Side-chain substitutions in a nanobody against MraZ

The target is MraZ, a bacterial transcriptional regulator. The site combines its N-terminal segment with strands, loops and a helix near its C-terminus, offering backbone groups, acidic side chains and hydrophobic surface.

Target sequence: MFLGEYHTKFTGQGRIILPKKFRFELSGGKELILSRGFEGCIWGFSIEKWKNEAEKQLEITATEEKARNLRRYLFSAAESVVLDDQGRFIISKLLLDYAQLKGEVVIVGAGDHFEIWDPLKWQKLISELMI

Starting nanobody sequence: QVQLVESGGGLVQAGGSLRLSCAASGFTYFILRMAWFRRAPGKEREFVAAITVGDGKLFYTDSVKGRFTISRDHAKNTVSLQMNSLRPEDTAVYYCAALAIDVSRRRLESYWGQGTRVTVSA

Residues are numbered sequentially along each chain, not by an antibody scheme, and every substitution is in the binder. All structures and binding outcomes here are computed predictions, not measurements. Each variant is compared with the parent sequence, meaning the best design up to that point.

Problem. Weaker or stronger: the binder with aspartate 55 changed to glutamate?

Solution. Much weaker, by prediction. In CDR2, Asp55 pairs its backbone with that of target Glu5, rests against target Tyr6 and hydrogen-bonds to the backbone of target His7. Glutamate keeps the charge but yields no reliable complex, suggesting that its extra methylene fits this arrangement poorly. Asp55 stays.

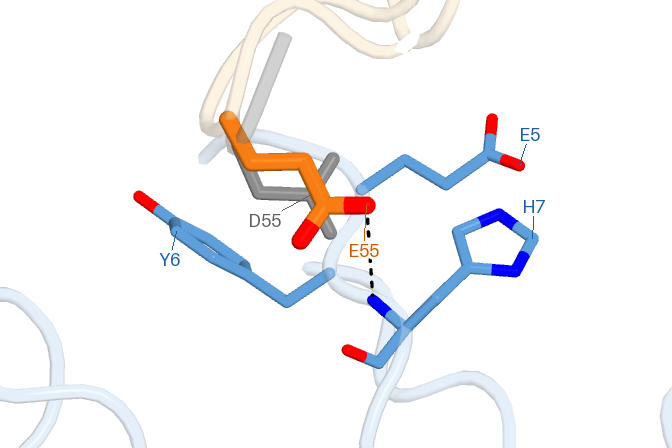
Aspartate 55 to glutamate, with the old side chain gray, the new one orange, and target Glu5, Tyr6 and His7 blue. The close-ups each come from a single predicted structure, whose polar contacts are dashed; the text follows the consensus of the predictions, so the two can differ.

Problem. Will the target be bound less tightly after changing serine 110 to glycine?

Solution. No, more tightly, the model predicts. Ser110 in CDR3 hydrogen-bonds to the backbone of target Leu129, whereas glycine only grazes target Leu129 and Met130. Losing a bond does not explain the gain, though the loop may benefit from extra room or flexibility. Gly110 joins the parent sequence.

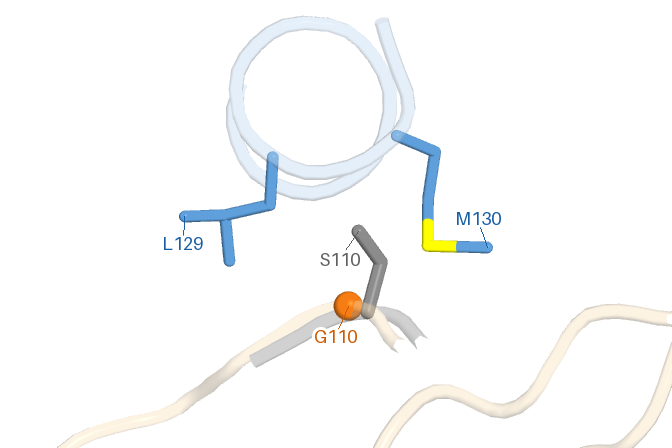
Serine 110 to glycine, beside target Leu129 and Met130.

Problem. True or false: compared with the parent sequence, phenylalanine 30 to glycine changes binding very little.

Solution. False; predicted binding improves. Phe30 in CDR1 lies against target Met1 and Leu3, while glycine merely brushes the latter. Binder Val103 gains contact with target Gly111, so removing the ring may let CDR3 settle closer. Gly30 is carried forward.

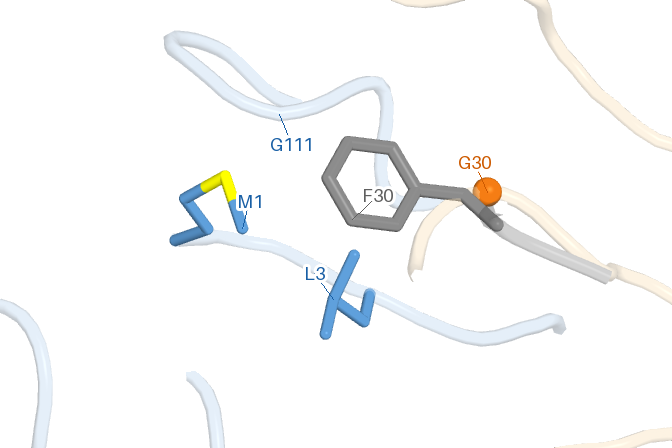
Phenylalanine 30 to glycine, with target Met1, Leu3 and Gly111.

Problem. May I ask whether glycine 110 to tyrosine is bad news for binding?

Solution. Yes, the prediction is very bad news. Gly110 has no persistent contact in the parent sequence, and tyrosine adds packing against target Leu129 and Met130. Binder Phe59 also reaches target His7, but binder Val103 loses target Gly111 and binder Trp112 loses target Met130. The bulky ring probably displaces other parts of the interface. Gly110 remains.

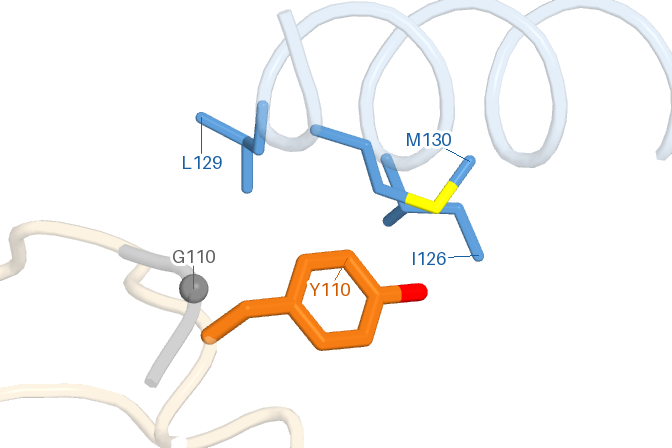
Glycine 110 to tyrosine, with target Ile126, Leu129 and Met130.

Problem. Does glycine 54 to aspartate confer improved recognition of the target?

Solution. No, modelled recognition worsens sharply. Gly54 in CDR2 lightly touches target Glu5 and Tyr6, and with aspartate the binder cannot be placed with confidence. A carboxylate here could crowd the target strand or repel its glutamate, or the turn may need glycine's flexibility. Gly54 is kept.

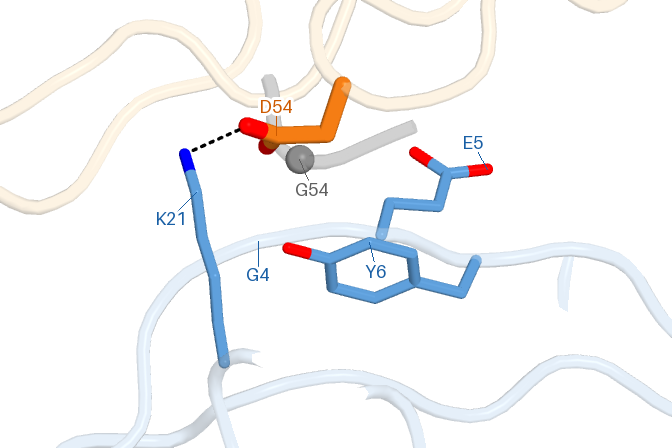
Glycine 54 to aspartate, near target Gly4, Glu5, Tyr6 and Lys21.

Problem. Is binding to the target enhanced in the arginine 33 to lysine variant?

Solution. No, it is predicted to be greatly diminished. Arg33 in CDR1 forms a salt bridge with target Glu5, while the lysine variant has no dependable binding geometry. Positive charge alone seems insufficient: arginine's reach and its flat guanidinium group, with several hydrogen-bond donors, probably matter. Arg33 stays.

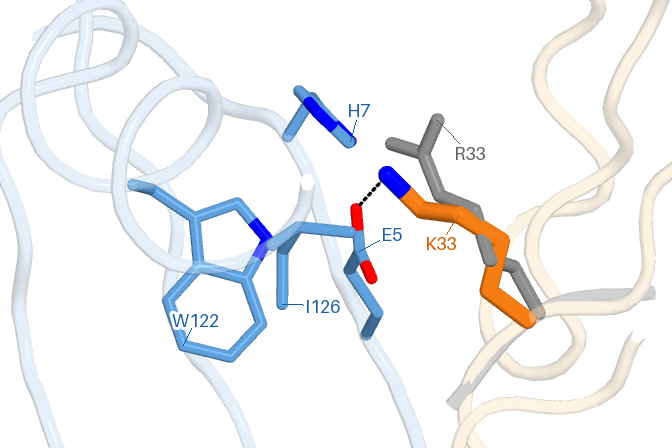
Arginine 33 to lysine, with target Glu5, His7, Trp122 and Ile126.

Problem. Weaker or stronger: the binder with leucine 108 changed to tyrosine?

Solution. Much stronger, as computed. Leu108 in CDR3 contacts Trp122, Leu125 and Leu129 on the target helix. Tyrosine keeps the first two, reaches target Val108 and Glu115, and hydrogen-bonds to that glutamate. A ring tipped with a hydroxyl appears to suit this hydrophobic patch with its polar edge, outweighing the loss of target Leu129 and of the contact between binder Phe37 and target Met130. Tyr108 enters the parent sequence.

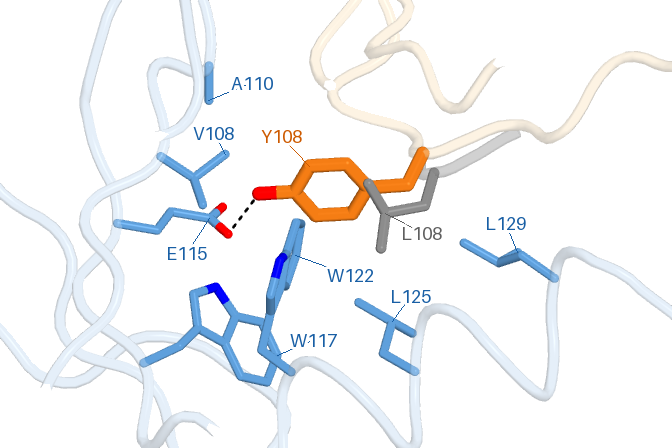
Leucine 108 to tyrosine, among target Val108, Glu115, Trp122, Leu125 and Leu129.

Problem. Will the target be bound less tightly after changing tyrosine 111 to serine?

Solution. No, about equally tightly in the model. Either residue at this CDR3 position only skims target Met130, so the ring presumably contributes little to the interface. The parent sequence keeps Tyr111.

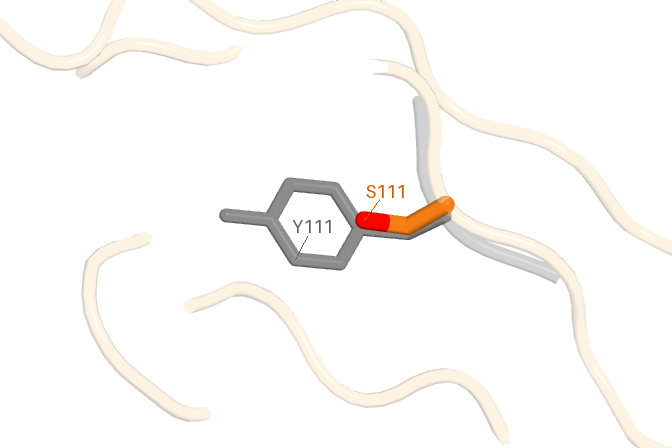
Tyrosine 111 to serine, with no target residue near enough to draw.

Problem. True or false: compared with the parent sequence, aspartate 55 to proline changes binding very little.

Solution. False; computed binding deteriorates. Proline still rests against target Tyr6 but loses the hydrogen bonds to the backbones of target Glu5 and His7. It has neither a backbone NH nor a polar side chain, which plausibly makes it a poor partner for this strand. Asp55 is retained.

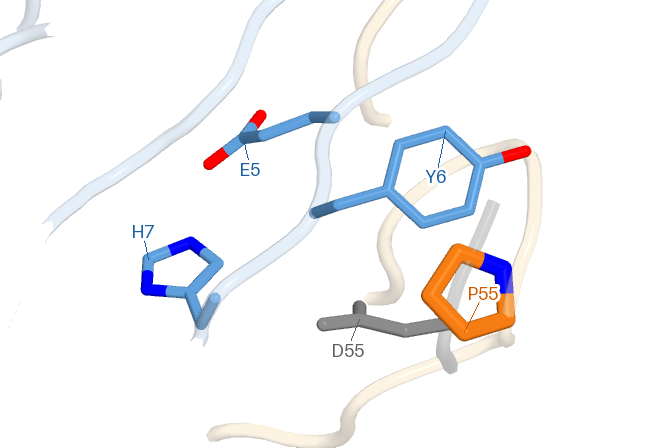
Aspartate 55 to proline, beside target Glu5, Tyr6 and His7.

Problem. Might I ask whether tyrosine 29 to aspartate is bad news for binding?

Solution. No, the prediction is neither good nor bad. Tyr29 in CDR1 leans on target Met1 and Leu3, whereas aspartate makes only glancing contact with the leucine. This packing at the target's N-terminus is apparently dispensable. With no clear gain, Tyr29 stays.

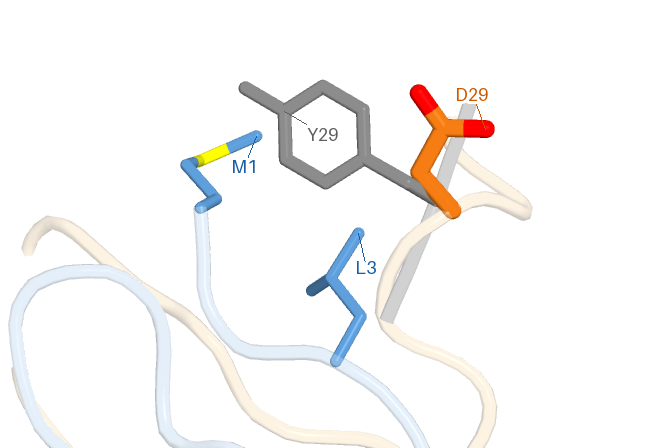
Tyrosine 29 to aspartate, near target Met1 and Leu3.

Problem. Does arginine 33 to phenylalanine confer improved recognition of the target?

Solution. No, predicted recognition is far worse. In the current parent sequence, Arg33 both forms the salt bridge to target Glu5 and lies against target Ile126. With phenylalanine the binder sits differently, its ring meeting target Leu3, Ile126 and Met130. These hydrophobic contacts seem unable to replace the charge pair, and Arg33 remains.

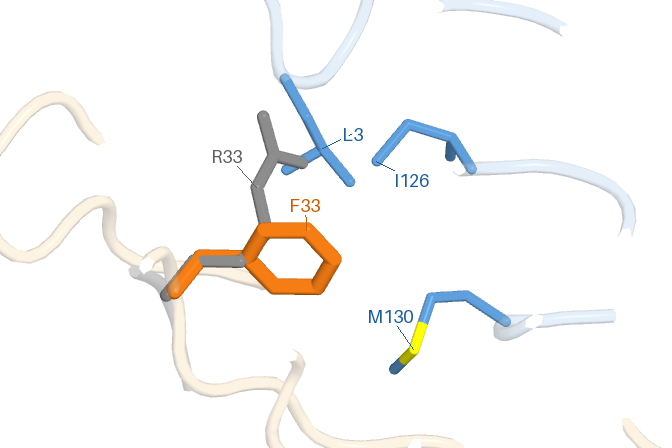
Arginine 33 to phenylalanine, with the old binder overlaid on the new pose beside target Leu3, Ile126 and Met130.

Problem. Is binding to the target enhanced in the arginine 33 to tyrosine variant?

Solution. No, expected binding is severely diminished. No trustworthy complex emerges, so tyrosine's contacts are unknown. Its hydroxyl can donate a hydrogen bond, but a neutral ring cannot reproduce the salt bridge to target Glu5, which likely contributes to the loss. Arg33 is kept.

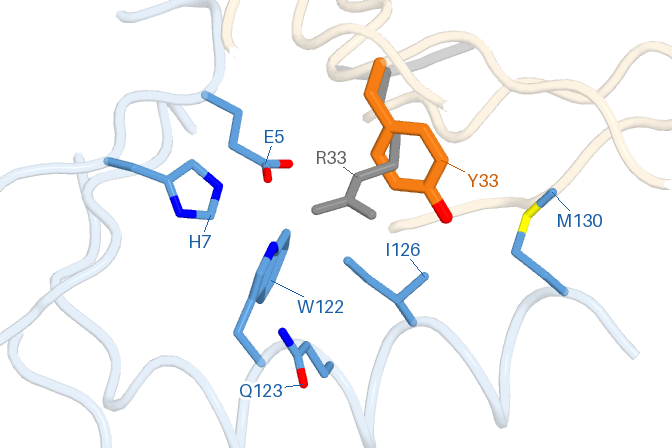
Arginine 33 to tyrosine, with target Glu5, His7, Trp122, Gln123, Ile126 and Met130.

Problem. Weaker or stronger: the binder with lysine 57 changed to tyrosine?

Solution. Neither, by prediction. Both side chains at this CDR2 position lie against target His7. The variant also brings binder Phe59 onto that histidine, without evident benefit. Lys57 stays.

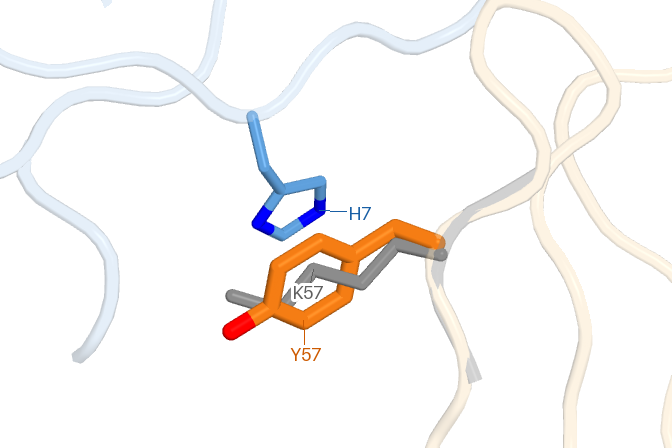
Lysine 57 to tyrosine, beside target His7.

Problem. Will the target be bound less tightly after changing lysine 57 to leucine?

Solution. No, it is modelled as bound about equally tightly. Leucine preserves the contact with target His7. Since lysine, tyrosine and leucine fare alike, the contact seems to need neither a charge nor a particular shape. The parent sequence is unchanged.

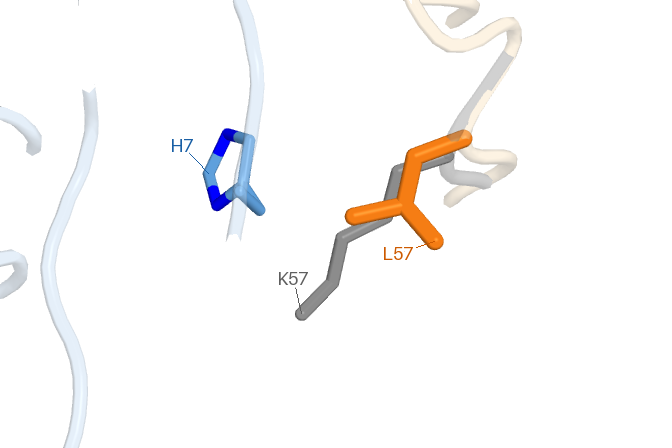
Lysine 57 to leucine, beside target His7.

Problem. True or false: compared with the parent sequence, aspartate 55 to methionine changes binding very little.

Solution. False; predicted binding deteriorates. Methionine touches target Tyr6 and His7 but makes neither of aspartate's hydrogen bonds, despite having a backbone NH. Together with the glutamate and proline variants, this suggests that a short polar side chain holds CDR2 in register with the target strand. Asp55 remains.

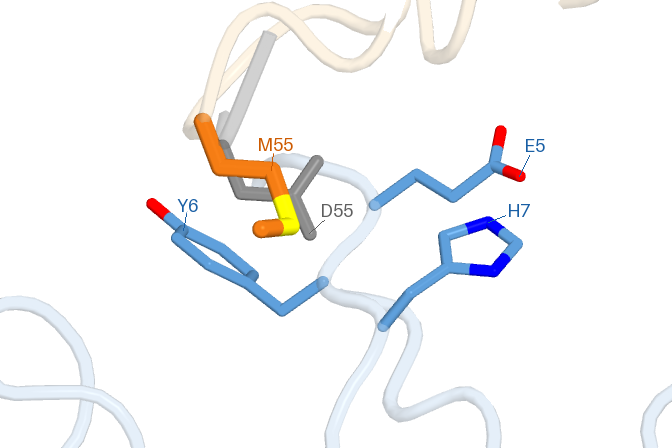
Aspartate 55 to methionine, with target Glu5, Tyr6 and His7.

The best design overall carries three substitutions: phenylalanine 30 to glycine, leucine 108 to tyrosine and serine 110 to glycine. Its interface is confidently modelled, and its predicted binding is far better than that of the starting nanobody.

Final sequence: QVQLVESGGGLVQAGGSLRLSCAASGFTYGILRMAWFRRAPGKEREFVAAITVGDGKLFYTDSVKGRFTISRDHAKNTVSLQMNSLRPEDTAVYYCAALAIDVSRRRYEGYWGQGTRVTVSA

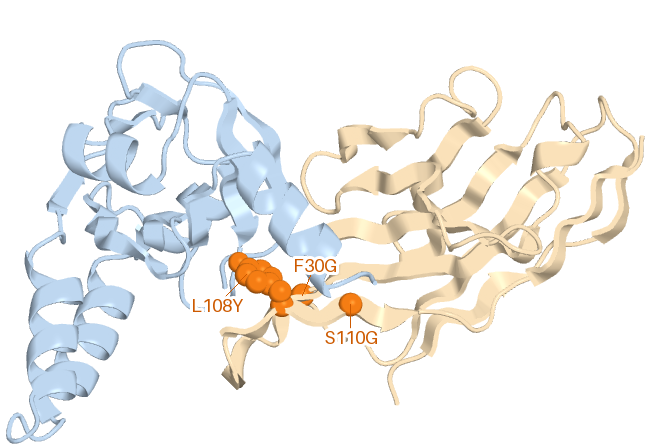
The whole final complex, with the target pale blue, the binder pale orange, and side chains that differ from the start as orange spheres.

Against MraZ, the predictions favor a binder that grips both the N-terminal strand and the patch beside the C-terminal helix. At the strand, they favor arginine at binder position 33 for the salt bridge to target Glu5, glycine at 54, and aspartate at 55 for hydrogen bonds to the target backbone. At the patch, they favor tyrosine at binder position 108, with its ring against target Trp122 and Leu125 and a hydrogen bond to target Glu115. Binder Arg106 also forms salt bridges with target Glu53 and Asp112, though no variant tests their worth.

Glycine is preferred at binder positions 30 and 110, while 29, 57 and 111 tolerate the substitutions tried. The predictions argue against a bulky ring at 110, an acidic side chain at 54, and replacing Arg33 or Asp55, even with a residue of the same charge.